User: The target is a DNA-directed DNA polymerase from Chromatiaceae.

Target sequence: MNNDVLLEARRRWTIHNLPFGALRDHYAQLLPRASRDYRDTDYLALDFETTGLYPVKDQILSFGWVPIDGNRIRLAGAQHRLVRIDQAISADSAVIHQITDDQTATGEPLKDVLSDCLRALGGRVLVAHHARIERGFLGAACRQVFGQEPLLRVIDTQALARRSLERRQQAYRAEDVRLHALAAHYNLPQMAAHNALSDALNTAQVFLAQSAYLDTGKPLLLRDLLT

Starting nanobody sequence: QVQLVESGGGLVQAGGSLRLSCAASQFIFSIFDMGWYRQAPGKQRELVAAIASDGETIYGDSVKGRFTISRGNAKNTVYLQMNSLSVEDTAVYYCARSIFFDDNPDFWGGYIYWGQGTQVTVSS

Structure prediction before any mutation:
């Protein structure tokens, strides 16, 4: 939701009806106004590993998140969290054959990981590559655990890439706007591991590169990046 | 391809000064932390100084007060001013590009891009 007035109205309406807990605490943290300079805005890059693409049908296997304070990645706040899969709940899905001993033995309850993710998101803009997926899974998880969706401002790094190419009237393929293609385009570090944390870190770096290209000496505001 | 090209090394007498430069290209300089590391023969590579994308600096204990790191984002260059040099400062000095300069370097070491290095030799 990009309009500041509508966002605040939704926040006040929803928080009034939320029980005490992590989702209410999340709503209590004010999101940055659309008029803030992007360098003065805080972000959280987020990625999921999932069993598939459909938030209602599929499950989150892991979370990866990386805070961005203004224009700097803060690795001290970076987290990779495995979610415990309940075999009894998933017994009727083809996903059971893909569940590893690590997911059943070492994973954390979804509520605990989700609560910590919501705390990390407090007062931050969500950054994701192909953010429809992260928004969908995060929303579904919050509805399942807390009975309500989170309040989000979102930047989609894939959408920013498409916007840039379309403004230049440049034809492109879906592969050209995938995360790793963008990282290669900007000569960003290549990650050895491919998990939710490494992808969240890649997303954070791509976002910083995209915003630096757009920062041409004129003020670049959060509203210019929201998707 | 990322490039980091160091210059300004050489032979200097103890008590003297040198200024190292590192010209960076083929990446967005302004979003990375930059640093100088050094390696003396038979020793491990160690952090000398680092400067964040926002200008925040840190220094190794042995160089604090004598060395100053700076960056010129318009010129894509990082500098190391080295004063009051001693024979213990003799090493190859490497420019480095990093996502960060002070966390777990063994874990994140694969994300550091290194220059070729420049020799600094301090004679007594």
């Amino acid at each position: 939701m990009n309009n500041d007035v509508l966002l605040e109205a939704r926040r006040r309406w929803t928080i009034h009806n939320l029980p005490f807990g992590a989702l209410r605490d999340h709503y209590a943290q004010l999101l940055p106004r659309a008029s803030r300079d992007y360098r003065d805005t805080d972000y959280l890059a987020l990625d999921f590993e999932t069993t598939g693409l459909y938030p209602v049908k599929d499950q989150i296997l892991s979370f990866g998140w990386v805070p961005i304070d203004g224009n700097r990645i803060r690795l001290a706040g970076a987290q990779h969290r495995l979610v415990r899969i309940d075999q009894a709940i998933s017994a009727d899905s083809a996903v059971i054959h893909q569940i590893t001993d690590d997911q059943t033995a070492t994973g954390e309850p979804l509520k605990d990981v989700l609560s910590d993710c919501l705390r990390a998101l407090g007062g931050r803009v969500l950054v994701a590559h192909h953010a429809r997926i992260e928004r969908g899974f995060l929303g579904a998880a919050c509805r399942q655990v807390f009975g309500q969706e989170p309040l989000l401002r979102v930047i989609d790094t894939q959408a920013l890439a498409r916007r840039s190419l379309e403004r230049r009237q440049q034809a492109y393929r879906a592969e050209d706007v995938r995360l790793h293609a963008l990282a290669a385009h900007y000569n960003l570090p290549q990650m050895a591991a491919h998990n939710a944390l490494s992808d969240a870190l890649n997303t954070a770096q791509v976002f910083l590169a995209q915003s630096a290209y757009l920062d041409t000496g004129k003020p670049l505001l959060l509203r210019d990046l929201l998707t | 391809q990322v490039q980091l090209v160091e210059s300004g090394g050489g032979l200097v007498q103890a008590g003297g000064s040198l200024r190292l430069s590192c010209a960076a290209s083929q990446f967005i300089f302004s979003i990375f932390d930059m640093g100088w590391y050094r390696q003396a023969p038979g020793k491990q590579r160690e952090l000398v100084a680092a400067i964040a994308s926002d200008g925040e600096t840190i220094y190794g204990d042995s160089v604090k007060g004598r060395f100053t790191i700076s960056r010129g984002n318009a010129k894509n260059t990082v500098y190391l001013q080295m004063n009051s040099l001693s024979v213990e400062d003799t090493a190859v000095y490497y420019c480095a590009r990093s996502i960060f300069f002070d966390d777990n370097p063994d874990f994140w070491g694969g994300y550091i891009y290194w220059g070729q290095g420049t020799q600094v030799t301090v004679s007594s």

Model: Every structure and binding outcome here is computed, not measured in an experiment.

User: The first trial changes the binder's D to Y at position 33, in CDR1, numbering sequentially along each chain. What happens?

Model: The edit is computed to be strongly unfavorable. Binder D33 forms a salt bridge with target R72, and with tyrosine the binder cannot be placed reliably. Losing the charge or adding a bulky ring could be responsible. The starting design remains the reference, the best design so far.

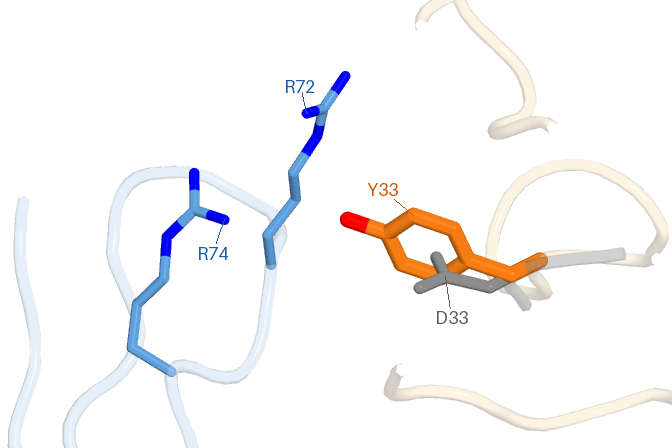
D to Y at position 33 near target R72 and R74, with the old side chain gray, the new one orange and target residues blue. In every panel, a dashed line is a polar contact in that particular model; the text goes by what most predictions agree on, which may be fewer bonds.

User: What about I to L at position 28 in CDR1, with D to G at position 54 in CDR2?

Model: This pair is computed to be strongly unfavorable. In the reference, binder I28 rests against target Y186, A209, A212 and Y213, and binder D54 against target R72. The variant has no dependable predicted arrangement, and neither edit can be blamed alone.

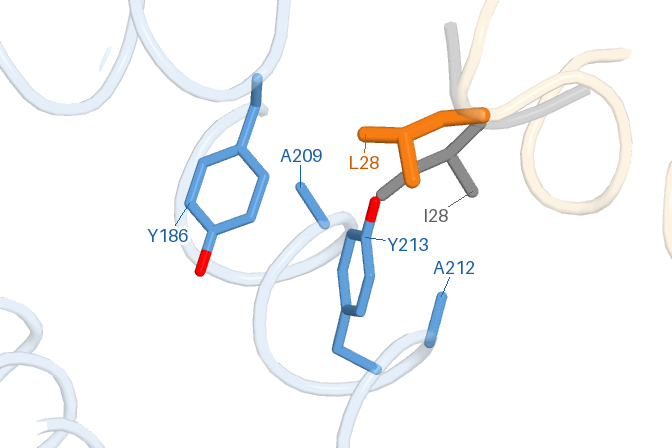
I to L at position 28, with target Y186, A209, A212 and Y213.

User: How does S to N at position 53, in CDR2, fare?

Model: It is computed to be favorable and becomes the reference. Serine only grazes target N71 and R72, whereas asparagine hydrogen bonds to the N71 backbone. The longer reach of its amide probably explains the gain, which comes although binder D33 loses its salt bridge to target R72 and binder I99 leaves target P189.

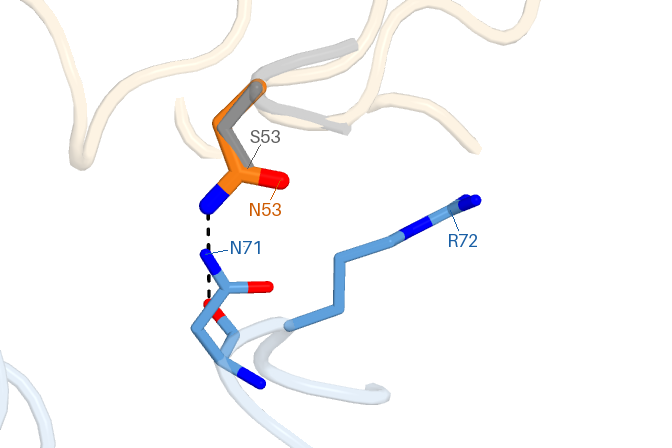
S to N at position 53, beside target N71 and R72.

User: Next come S to K at position 30 in CDR1 and F to Q at position 100 in CDR3.

Model: Together they are computed to be favorable, and both join N53 in the reference. Binder S30 hardly reaches target A212, while K30 lies against it and hydrogen bonds to the backbones of target A212 and D215. Binder F100 only brushes target L75, while Q100 contacts target R72 and I73 and bonds to the I73 backbone. Target R72 also trades salt bridges with binder D54 and E56 for one with D33 and a hydrogen bond with N53. Long polar side chains seem to suit these backbone groups, but the credit cannot be divided.

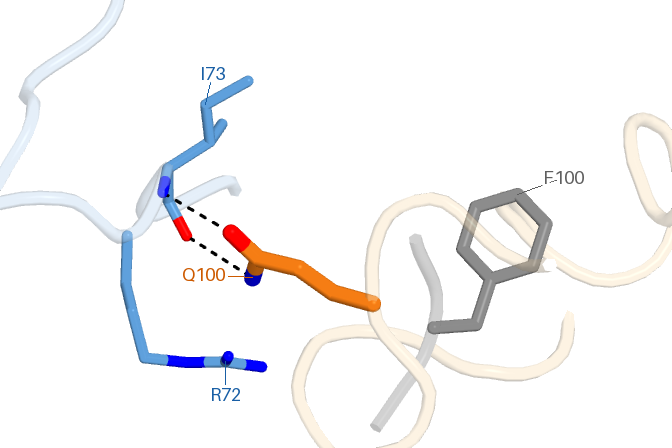
F to Q at position 100 near target R72 and I73, with the old binder laid onto the new pose.

User: What follows from Q to F at position 100 plus F to Y at position 107, both in CDR3?

Model: The result is computed to be unfavorable. Binder residue 100 gives up target R72 and I73 for a faint touch on L75. Binder F107 sits against target L75 and L201, but Y107 merely skims L197. Either loss could matter.

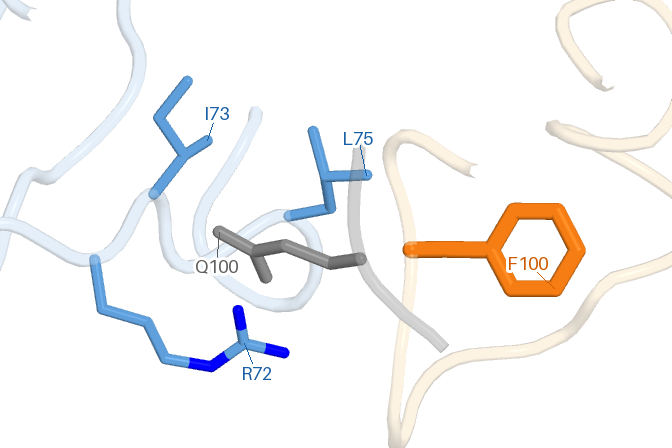
Q to F at position 100, with target R72, I73 and L75.

User: And N to Y at position 53?

Model: That edit is computed to be strongly unfavorable. Tyrosine keeps the hydrogen bond to the target N71 backbone, now bonds to target R72 through its backbone, and leans on both residues. Binder D102, however, loses its salt bridge to R72. The ring may disturb the polar network around that arginine, though the contacts do not fully explain so large a drop.

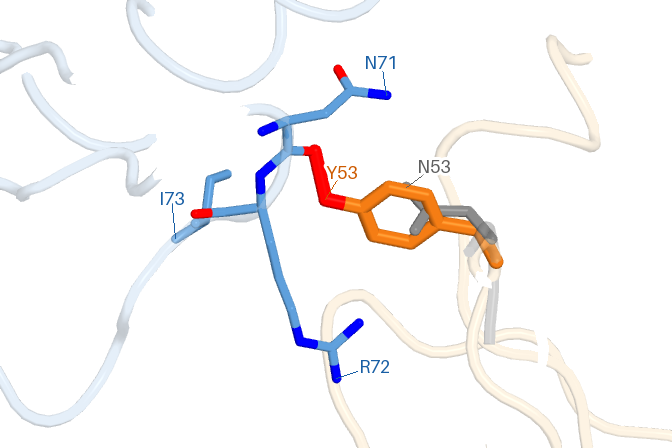
N to Y at position 53, beside target N71, R72 and I73.

User: What does D to E at position 102, in CDR3, do?

Model: It is computed to be unfavorable. Aspartate forms a salt bridge with target R72, and the longer glutamate pairs with R74 as well. Meanwhile binder Q100 stops resting on R72, and binder K30 loses its bonds to the target backbone. The added ion pair apparently does not make up for changes elsewhere.

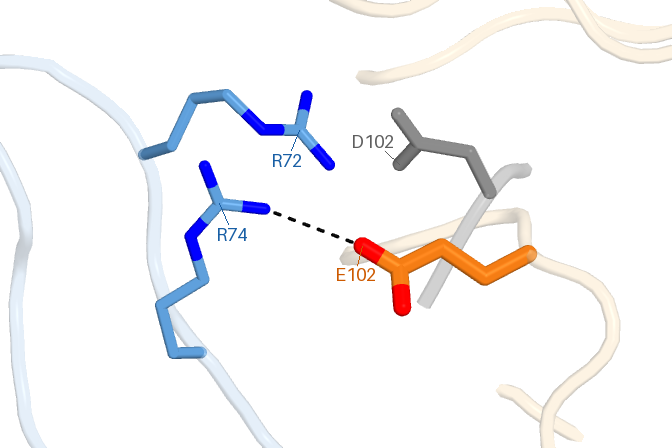
D to E at position 102, with target R72 and R74.

User: How about N to E at position 53?

Model: Glutamate there is computed to be strongly unfavorable. Binder N53 hydrogen bonds to target N71 and R72, while the variant yields no trustworthy pose. Given the serine and tyrosine results, this site seems to prefer a compact neutral amide, even with an arginine nearby.

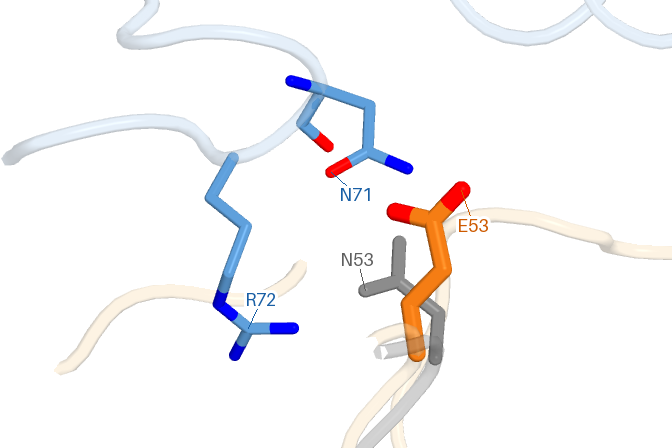
N to E at position 53 near target N71 and R72, with the variant laid onto the earlier design's pose.

User: What happens with I to E at position 99, in CDR3?

Model: The change is computed to be strongly unfavorable. Binder I99 nestles against target P189 and Q205, and with glutamate the binder's placement becomes uncertain. A likely reason is the cost of burying a charge where a hydrophobic side chain fits.

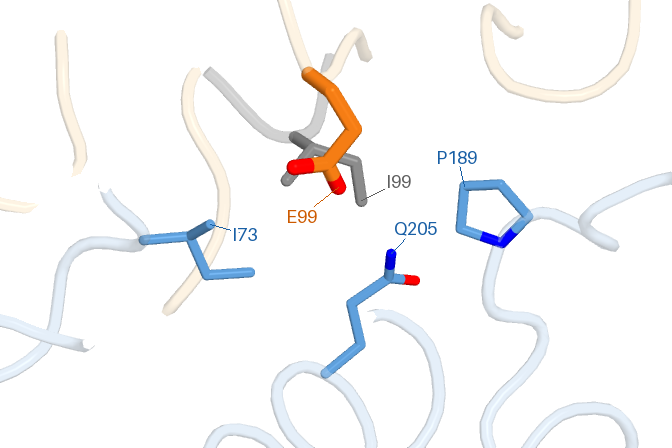
I to E at position 99 near target I73, P189 and Q205, with the variant laid onto the earlier design's pose.

User: Another trial combines F to Y at position 32, in CDR1, with Q to F at position 100. How does it compare?

Model: Against the reference, it is computed to be strongly unfavorable. Binder F32 contacts target L188 and P189, but Y32 keeps only P189. Binder F100 rests on target L75, without glutamine's bond to the I73 backbone. Binder D54 and E56 regain salt bridges to target R72, while binder N53 loses its bond to R72 and K30 its bonds to the target backbone. Both trials restoring F100 do worse, but each carries another edit.

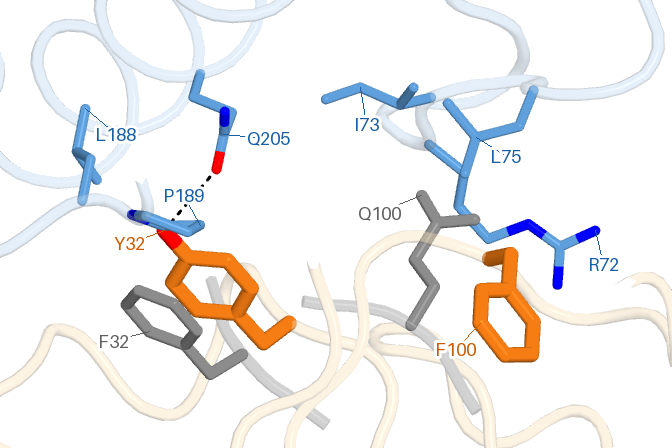
F to Y at position 32 and Q to F at position 100, with target R72, I73, L75, L188, P189 and Q205.

User: What about Y to Q at position 111, in CDR3?

Model: This one is computed to be unfavorable. Both side chains lie against target P189 and M191, though a polar amide may suit that nonpolar surface less well. Elsewhere, binder D102 loses its salt bridge to target R72 and binder D103 lets go of target L75, which could also contribute.

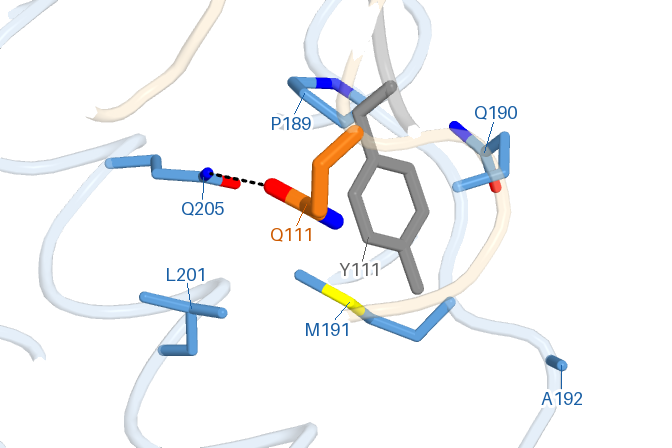
Y to Q at position 111, with target residues including P189, Q190 and M191.

User: And R to E at position 97 with Y to W at position 111, both in CDR3?

Model: The combination is computed to be strongly unfavorable. Binder R97 hydrogen bonds to the target N187 backbone and binder Y111 covers target P189 and M191, but neither replacement holds a lasting contact. Binder Q26 also loses its backbone bond to N187. Glutamate cannot donate a hydrogen bond as arginine does, and tryptophan may be too large, but their effects are not separated.

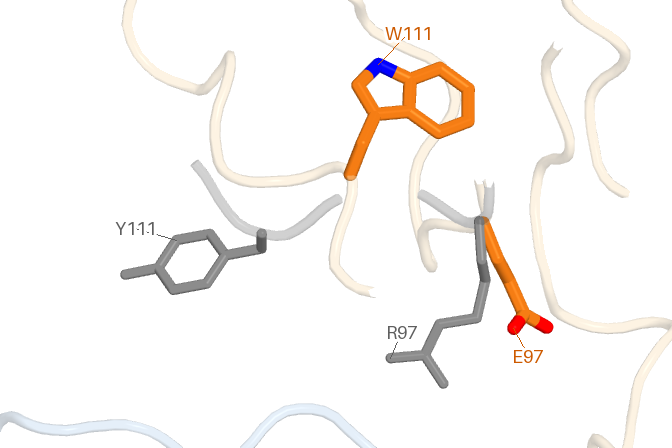
R to E at position 97 and Y to W at position 111, with the old binder laid onto the new pose and no target residue close enough to draw.

User: How do D to A at position 54, in CDR2, and F to Y at position 101, in CDR3, fare?

Model: They are computed to be unfavorable as a pair. Binder D54 only grazes target R72, alanine makes no stable contact, and neither ring at binder position 101 engages the target steadily. These contacts explain little. The effect may be indirect, since binder K30 and Q100 lose their hydrogen bonds to the target backbone.

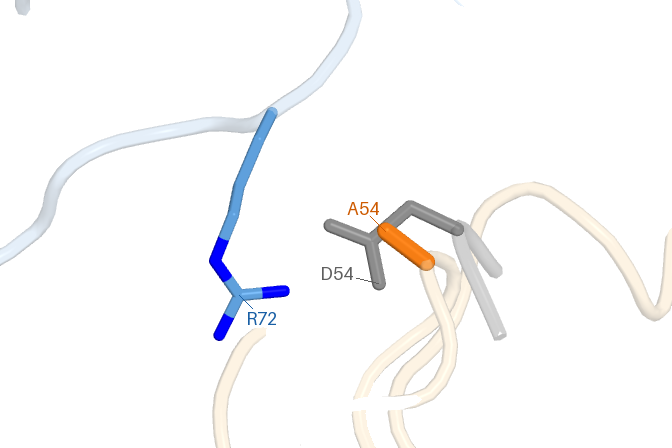
D to A at position 54, beside target R72.

User: What does Q to I at position 100 do?

Model: On its own, it is computed to be strongly unfavorable. Isoleucine settles against target L75, replacing glutamine's contacts with R72 and I73. Binder K30 also loses its bonds to the target backbone, and binder I99 leaves target Q205. This isolates glutamine's advantage over isoleucine, plausibly because a flexible amide can hydrogen bond to the target backbone and a branched hydrocarbon cannot.

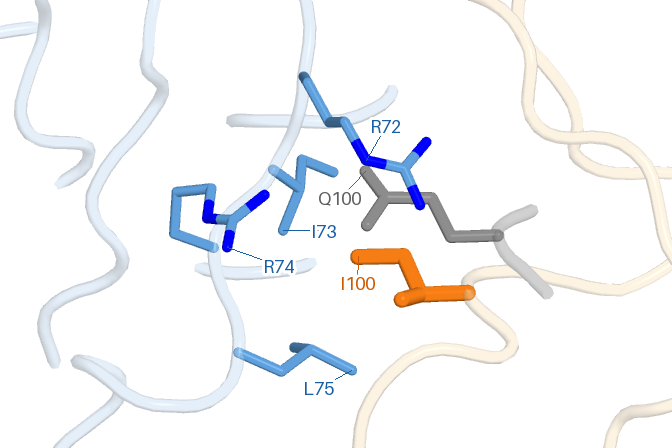
Q to I at position 100, with target R72, I73, R74 and L75.

User: And Y to L at position 111?

Model: Leucine is computed to be favorable and enters the reference. It keeps tyrosine's contacts with target P189 and M191 and adds Q190. Binder R97 gains contact with target P189, I99 with target I73, and D54 with target R72. A compact hydrophobic side chain seems to fit this loop better than tyrosine or glutamine. The gain comes even though binder F32 leaves target L188 and binder K30 loses its hydrogen bonds, so losing those bonds need not make a design worse.

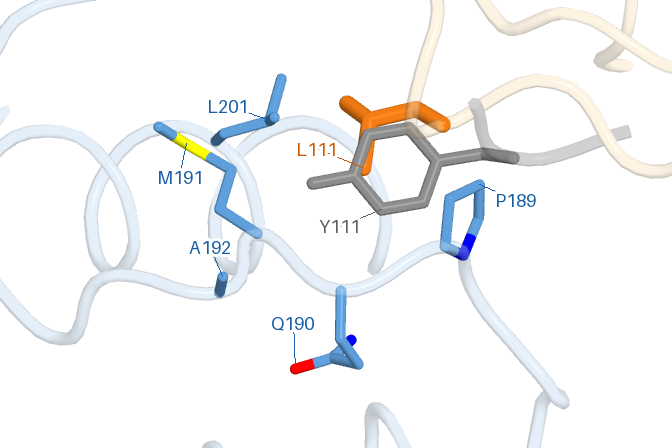
Y to L at position 111, with target residues including P189, Q190 and M191.

User: Which design is best overall, and what does this target want from a binder?

Model: The best design is the current reference: QVQLVESGGGLVQAGGSLRLSCAASQFIFKIFDMGWYRQAPGKQRELVAAIANDGETIYGDSVKGRFTISRGNAKNTVYLQMNSLSVEDTAVYYCARSIQFDDNPDFWGGLIYWGQGTQVTVSS

It carries S to K at position 30, S to N at position 53, F to Q at position 100 and Y to L at position 111. Relative to the start, it is computed to be strongly favorable, with a confidently predicted interface.

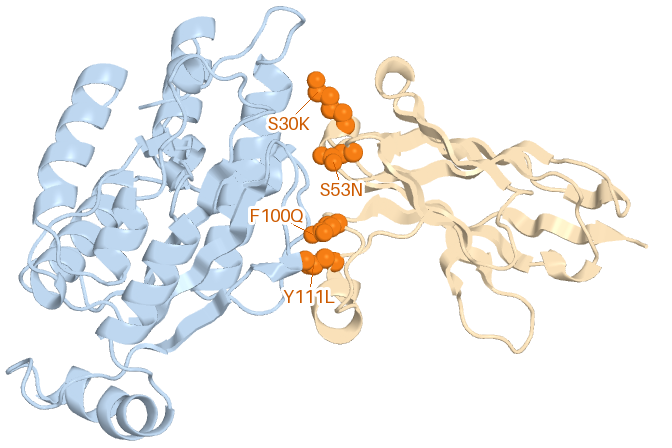
The whole final complex, with the target pale blue, the binder pale orange and side chains that differ from the start as orange spheres.

Along the target's N71 to L75 stretch, the predictions favor polar binder side chains: aspartate at 33 to pair with target R72, asparagine at 53 for the N71 backbone and R72, and glutamine at 100, which bonds to the L75 backbone in this design. Aspartate is preferred over glutamate at 102.

Around the target's P189 to M191 loop, they favor aliphatic binder residues, isoleucine at 99 and leucine at 111. Binder I28, I31, F32, F107 and W108 extend the modelled hydrophobic surface, R97 bonds to the target N187 backbone, and K30 rests on target A212, although no trial isolates these positions.

The predictions argue against tyrosine at binder positions 33 or 53, glutamate at 53 or 99, isoleucine at 100 and glutamine at 111. They favor side chains whose size and polarity match the local surface, since extra bulk or an added salt bridge can cost contacts elsewhere.